The target was the putative DNA-binding transcriptional regulator YafY from Acetobacteraceae, possibly a single domain of it, and the binder was a 126-residue nanobody.

Target sequence: MKIEIGKPSLPPVSITEIKQDFLMRYAGTKGESERRITVNGLNGEQLPNGEIRILTIKAFCHERNSPRSFKASSVKELIVPETGEVVTDILKWFREQEQ

Starting design: QVQLVETGGGLVQPGGSLRLSCTASGFTFGDYYMRWVRQAPGKGLEWLSGIMLSGTIITYADSVKGRFTISRDNAKNTLYLQMNSLQPDDTAVYFCAALDFSGARGPGSYPPKDYWGQGTQVTVSS

Co-folded model of the target and the binder:
Amino acid sequence: MKIEIGKPSLPPVSITEIKQDFLMRYAGTKGESERRITVNGLNGEQLPNGEIRILTIKAFCHERNSPRSFKASSVKELIVPETGEVVTDILKWFREQEQ
Amino acid sequence: QVQLVETGGGLVQPGGSLRLSCTASGFTFGDYYMRWVRQAPGKGLEWLSGIMLSGTIITYADSVKGRFTISRDNAKNTLYLQMNSLQPDDTAVYFCAALDFSGARGPGSYPPKDYWGQGTQVTVSS
């Protein structure tokens, strides 16, 4: 007999009042696609060590002309269009912009 | 060896049009984010437009939106910029740039390799 107690839910994190266009390559369930998105929110969770893990990118998808939630683990590339900067840690990138 | 060569610059009157080409060699062109950047005399670099790998996702700076059109032909390894309604303040050296997406990701990585052409002069003068 094995008894397992599920781990507690990690504290949710919601980041709002942000806005940035990215070029994105995304590996969705129907394959990879290129998108232009306007990010307006991030959802994630706080890890036990205090770090924040982003799970979902909330954005307007210009190809679909609609708001979408993108799974962060499915993002292959994010690019700042104006500079060509490849963004690998989207939360860190947004924090650096507040300086 | 990676090379980007811009052509199609020249002298044009205000209101005129030019089409710039950027021919690439030494890399798999279709794997690169391509963009056009210009430098006016005595000024810094100004990004104008970018185009994703397949050519379907495109962005423009507000200063050129509606007047300039970026495109690419991956079979010919060529990037294009159609410039319409040119004005004297469009006078600049125009560069194409290629950003390599292959493999260079993550914190602590150097940025992806960024390749630049030597530029082509566009002069808009009445």

Residues are numbered sequentially along each chain, not by an antibody scheme. All structures and effects described here came from computation, and none was measured experimentally.

The starting nanobody lay across target strands and adjoining loops. Its Y33 (CDR1) and W47 (framework) both hydrogen-bonded to the backbone of target P81, with Y33 also resting against target L23 and I79. In CDR2, M52 met target L23 and E34, I57 covered target E34, R35, R36 and E63, and T59 touched target R36 and P81. From CDR3, L99 reached target G84, F101 target E77 and I79, and P112 target V86, while R105 formed a salt bridge with target E77.

## Step 1: P107T

With P107T in CDR3, the nanobody was predicted to bind worse than the start. The proline had no steady target contact, and the variant could not be placed reliably, so contacts do not explain the loss.

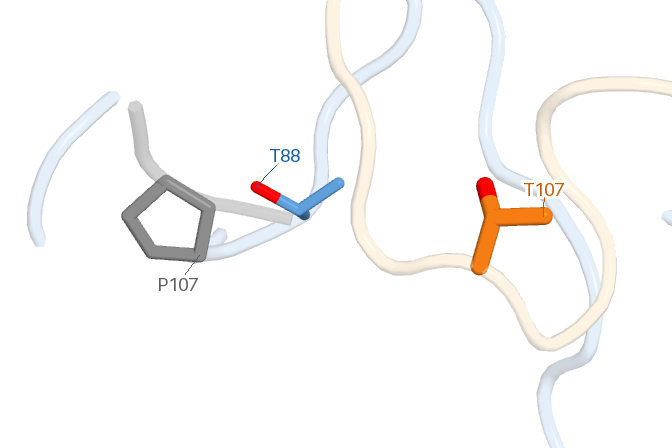
P107T near target T88, with the variant laid onto the earlier pose, the old side chain gray, the new one orange and the target blue. These views use one predicted model apiece and draw its polar contacts as dashes; only those that persist from model to model count as bonds in the text.

## Step 2: I57V

I57V in CDR2 made the modelled interaction much stronger and was carried forward. Valine, one carbon smaller, kept the contacts with target E34, R35, R36 and E63. Elsewhere, binder Y33 gained packing against target P81, M52 reached target I79, and T59 moved from target R36 to L23. The smaller side chain may have let its neighbors settle onto this hydrophobic patch.

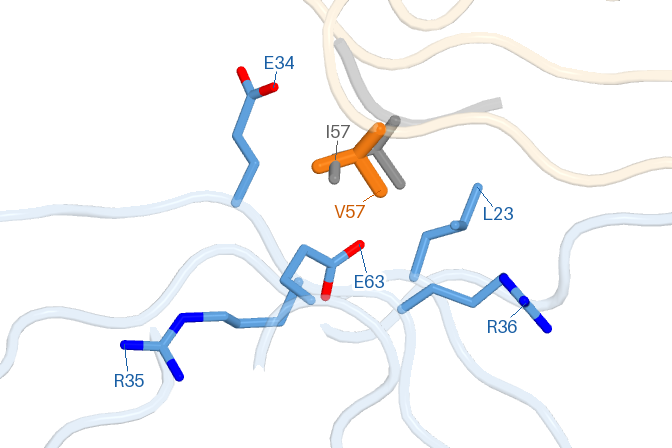
I57V among target L23, E34, R35, R36 and E63.

## Step 3: Y33M

Y33M in CDR1 was computed to be highly unfavorable relative to the best design so far. Tyrosine had lain against target L23, I79 and P81 and hydrogen-bonded to the P81 backbone. Methionine offers neither ring nor hydroxyl, which may be why no dependable binding arrangement emerged.

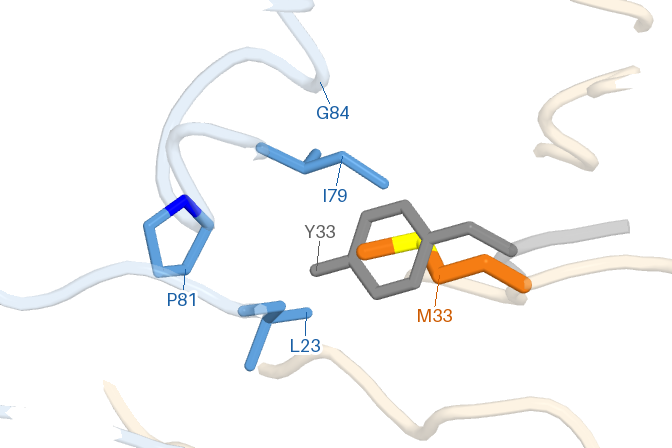
Y33M beside target L23, I79, P81 and G84.

## Step 4: L53Q/R105W

The modelled interaction became much weaker with L53Q/R105W. In CDR2, Q53 kept leucine's backbone hydrogen bond to target E34 and added a bond to target E77. In CDR3, W105 gave up the E77 salt bridge, instead meeting target V75, L78, V87 and T88 and bonding to the A72 backbone. Binder M52 lost target I79. Neither substitution was tested alone.

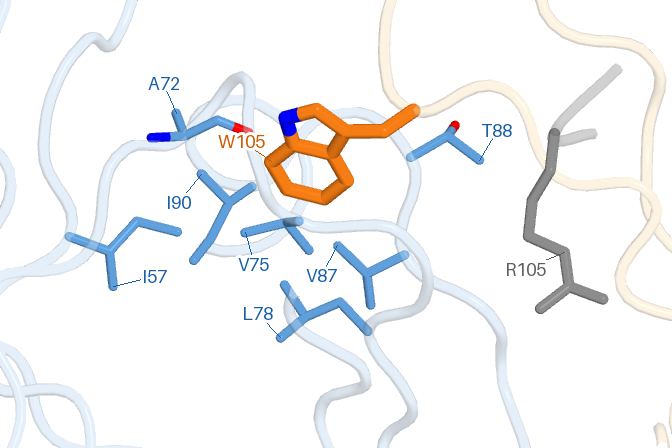
R105W with target A72, V75, L78, V87 and T88, the old binder laid onto the new pose.

## Step 5: Y33W

Y33W was predicted to bind far worse. Where tyrosine had fitted against target L23, I79 and P81, the tryptophan variant had no clear placement. An aromatic ring alone was apparently insufficient, and tyrosine's size or hydroxyl may matter.

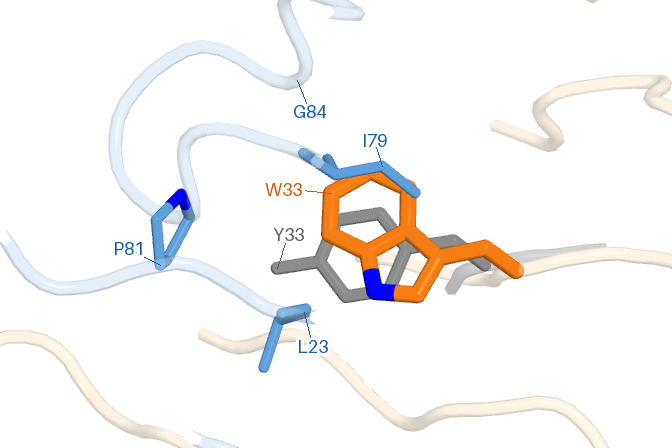
Y33W with target L23, I79, P81 and G84.

## Step 6: L53R

L53R greatly weakened the modelled interaction. In place of leucine's backbone bond to target E34, arginine formed salt bridges with target E34 and E77, but it also came close to the positive target R25. That repulsion, the cost of burying a charge and the lost contact between binder M52 and target I79 may have outweighed the new pairings.

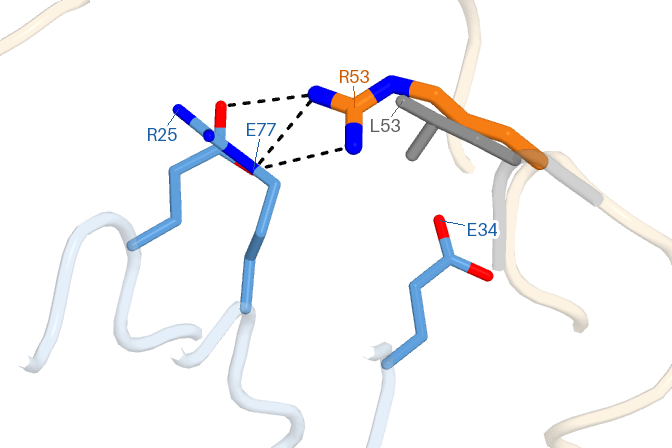
L53R among target R25, E34 and E77.

## Step 7: R105Y

R105Y was computed to be strongly unfavorable. Tyrosine traded the salt bridge to target E77 for contacts with target V75, L78 and V87 through I90, including bonds to the K76 and I90 backbones. Binder L99 and G106 also gained contacts, but Y33 lost its packing against target P81, and M52 lost target I79. The rearranged CDR3 seems to have come at the expense of the central patch.

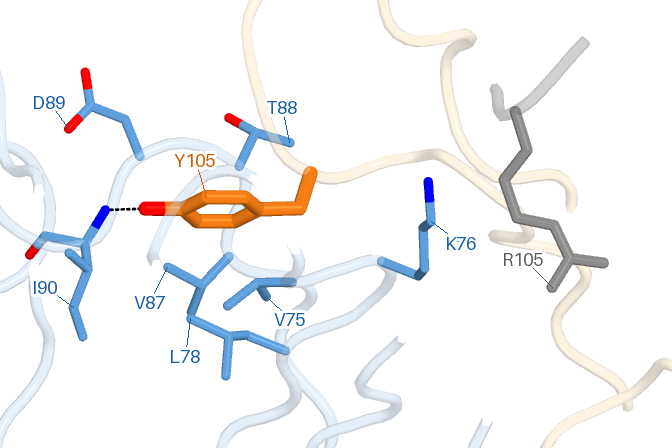
R105Y with target V75, K76, L78 and V87 through I90, the old binder laid onto the new pose.

## Step 8: L53N/I58Y

Predicted binding was far worse for the CDR2 pair L53N/I58Y. Beforehand, L53 had made a backbone bond to target E34 and I58 had only grazed target R36. The variant's position was uncertain, leaving the cause unresolved.

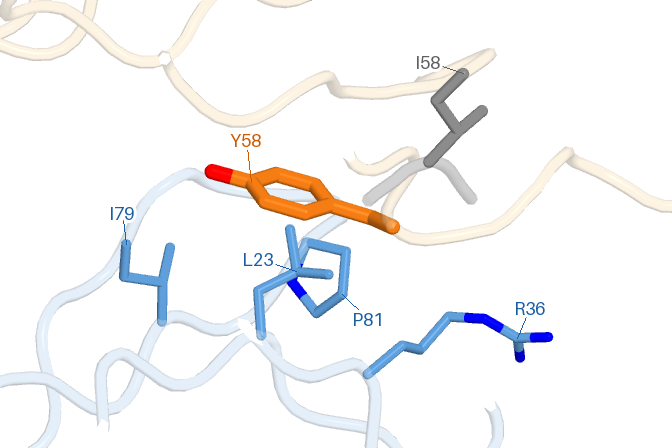
I58Y near target L23, R36, I79 and P81, the variant laid onto the earlier pose.

## Step 9: S54N

The modelled interaction got weaker with S54N in CDR2. Serine had held target E34 through both backbone and side-chain hydrogen bonds, whereas asparagine hardly reached it. The short hydroxyl side chain probably suits the spacing to this carboxylate.

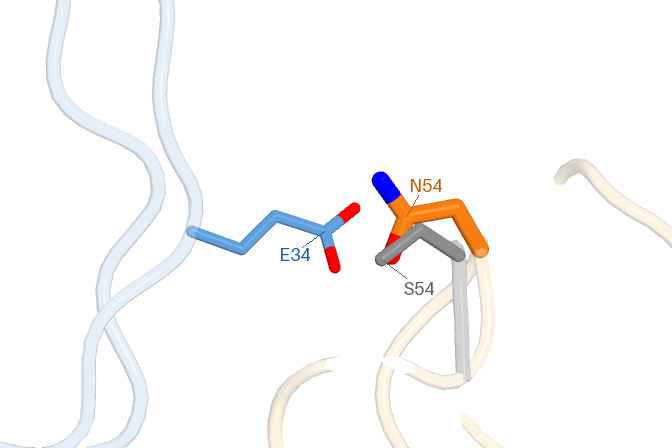
S54N next to target E34.

## Step 10: M52L/V57T

M52L/V57T was predicted to bind much worse. Binder M52 had spanned target L23, E34 and I79, and V57 had covered target E34 through R36 and E63. Leucine introduces branching and threonine polarity, but with no trustworthy placement and no single variants, their effects could not be separated.

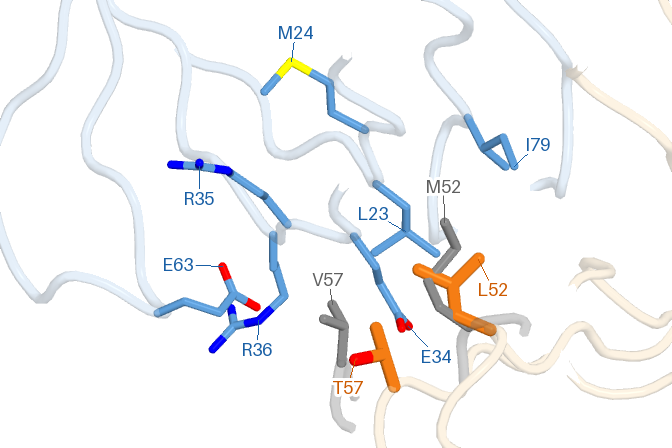
M52L/V57T with target L23, M24, E34, R35, R36, E63 and I79.

## Step 11: L53Y/I58T

L53Y/I58T was computed to be favorable and joined I57V in the best design so far. Y53 exchanged leucine's backbone bond to target E34 for a hydrogen bond to target E77 and packing against E77 and I79. T58, like isoleucine, only brushed target R36. Binder R35 engaged target E82 and T83, and Y33 reached target G84, while M52 lost target I79 and F101 lost both E77 and I79. The contacts suggest a role for the tyrosine, but the pair shares the credit.

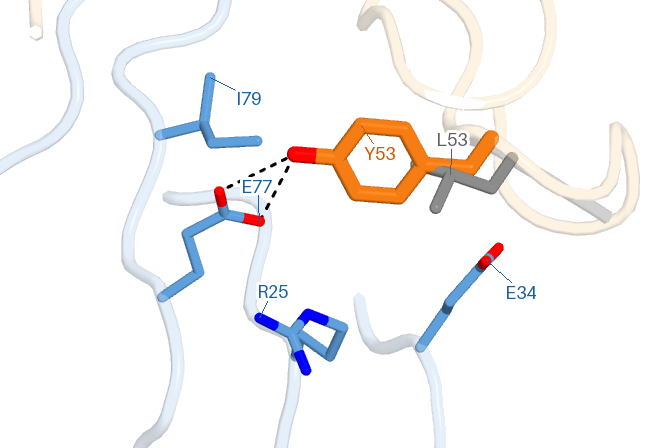
L53Y among target R25, E34, E77 and I79.

## Step 12: M52F

M52F weakened the modelled interaction. Phenylalanine kept methionine's contacts with target L23, M24 and E34 and added R25 and I79. However, binder Y53 lost target I79 and T59 lost target L23, suggesting that the rigid ring displaced its neighbors.

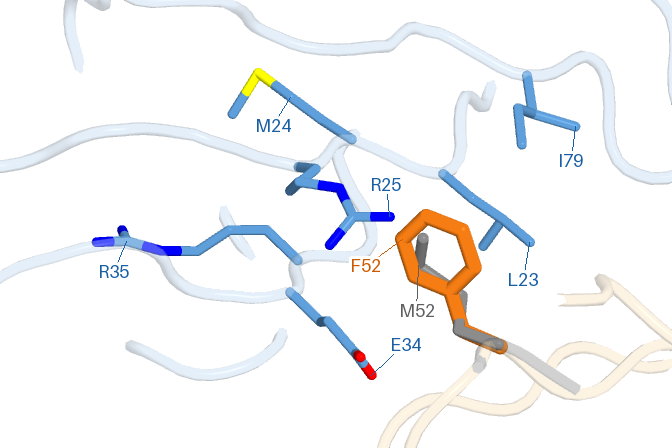
M52F with target L23, M24, R25, E34, R35 and I79.

## Step 13: R35L/S54P

The nanobody carrying R35L/S54P was predicted to bind far worse. In CDR1, R35 had hydrogen-bonded to the backbone of target E82 and T83, while leucine only skimmed that loop. P54 touched target E34 without serine's hydrogen bonds. Binder Y53 also shifted from target I79 to R25, and M52 regained I79. Either loss of hydrogen bonding could have contributed.

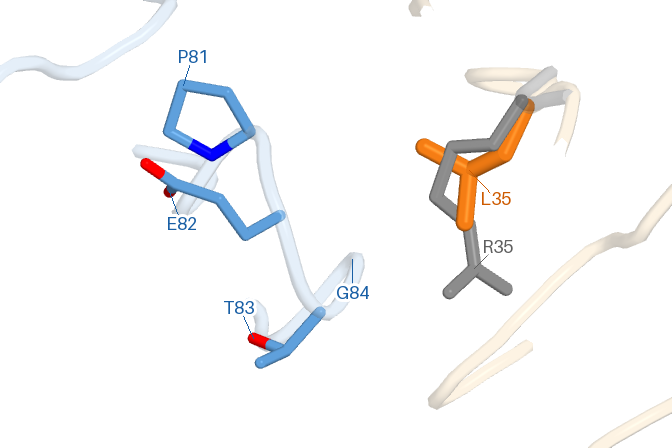
R35L beside target P81, E82, T83 and G84.

## Step 14: Y33H/R35E

Y33H/R35E was computed to be very unfavorable. Both original residues had bonded to the backbone of the target's P81 to T83 loop, and the variant could not be positioned with confidence. Histidine's shorter reach and a negative charge near target E82 are both plausible causes.

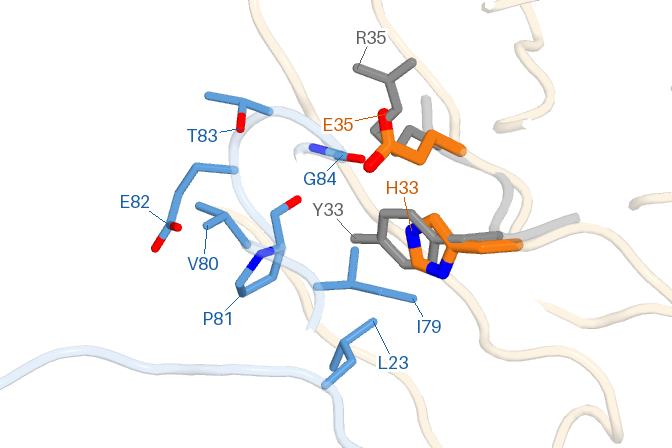
Y33H/R35E with target L23 and I79 through G84.

## Step 15: R35Y

R35Y made the modelled interaction much weaker. Tyrosine made only marginal contact with target T83 and lost arginine's bonds to the E82 and T83 backbone. Binder Y53 left target I79, and new contacts from Y53, T58 and F101 did not compensate. A long, flexible hydrogen-bond donor seems better suited to this loop.

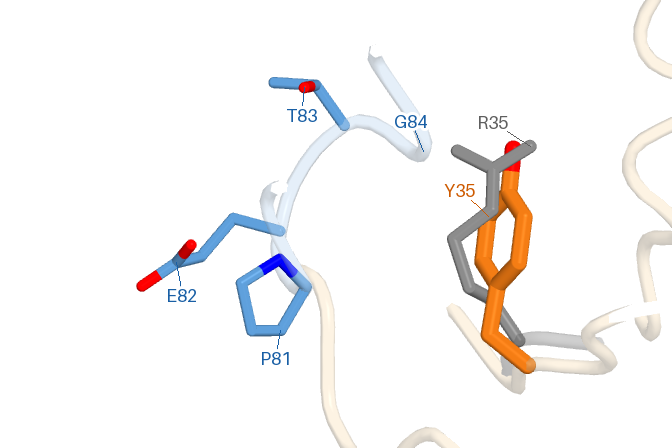
R35Y beside target P81, E82, T83 and G84.

## Step 16: F101L

F101L in CDR3 made the modelled interaction stronger and was kept. Leucine settled against target V86, which phenylalanine had scarcely reached. Binder L99 gained target I79, and Y53 moved its packing to target R25 and E34 while retaining its hydrogen bond to E77. Binder R35 kept only its bond to the target T83 backbone. The smaller aliphatic side chain may have improved the fit of CDR3.

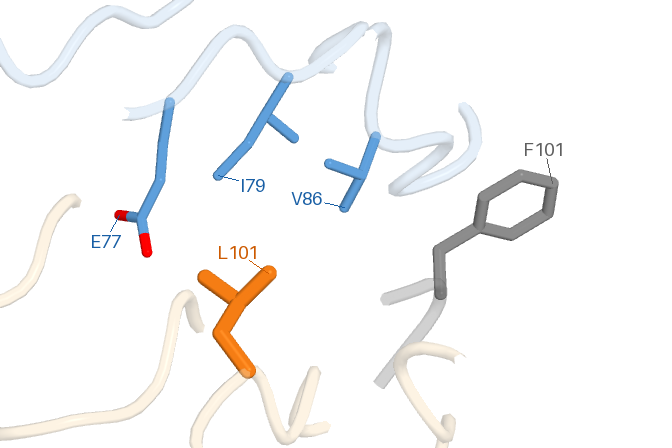
F101L with target E77, I79 and V86, the old binder laid onto the new pose.

## Step 17: Y53T

Y53T was predicted to bind worse than the best design so far. Threonine hydrogen-bonded to target E34 but lacked tyrosine's packing against target R25 and E34 and its bond to E77. Nearby contacts shifted too, with binder L101 moving from target V86 to I79 and L99 losing I79. Tyrosine's greater reach appears useful here.

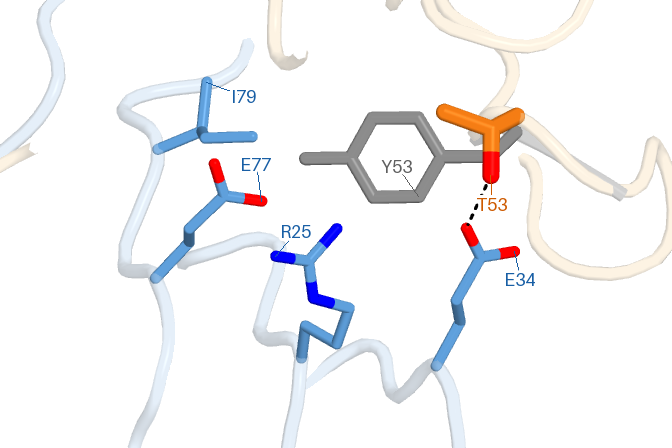
Y53T among target R25, E34, E77 and I79.

## The resulting design and the target's preferences

The best design overall came from step 16 and carried L53Y/I57V/I58T/F101L. It was predicted to bind far better than the start, with a confidently modelled interface.

Final design: QVQLVETGGGLVQPGGSLRLSCTASGFTFGDYYMRWVRQAPGKGLEWLSGIMYSGTVTTYADSVKGRFTISRDNAKNTLYLQMNSLQPDDTAVYFCAALDLSGARGPGSYPPKDYWGQGTQVTVSS

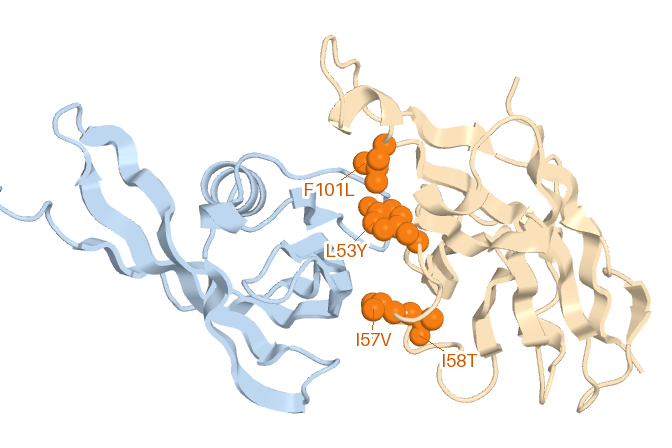
The whole final complex, with the target pale blue, the binder pale orange and the side chains that differ from the start as orange spheres.

The predictions favor a binder that covers target L23, I79 and P81 while hydrogen-bonding to the adjoining loop backbone. Binder Y33 did both, supported by R35 and the unvaried W47. Along the strands, they favor flexible methionine at binder position 52, tyrosine at 53 reaching target E77, serine at 54 bonding to target E34, and compact valine at 57. The separate value of T58 is unknown. In CDR3, they favor leucine at 101 against target V86 and arginine at 105 paired with target E77.

The predictions argue against replacing binder Y33 or R35, putting aromatic bulk at 52 or 105, or placing a positive charge at 53 beside target R25. Added contacts were a poor guide by themselves, since several variants gained them while disturbing the central patch and were predicted to bind worse.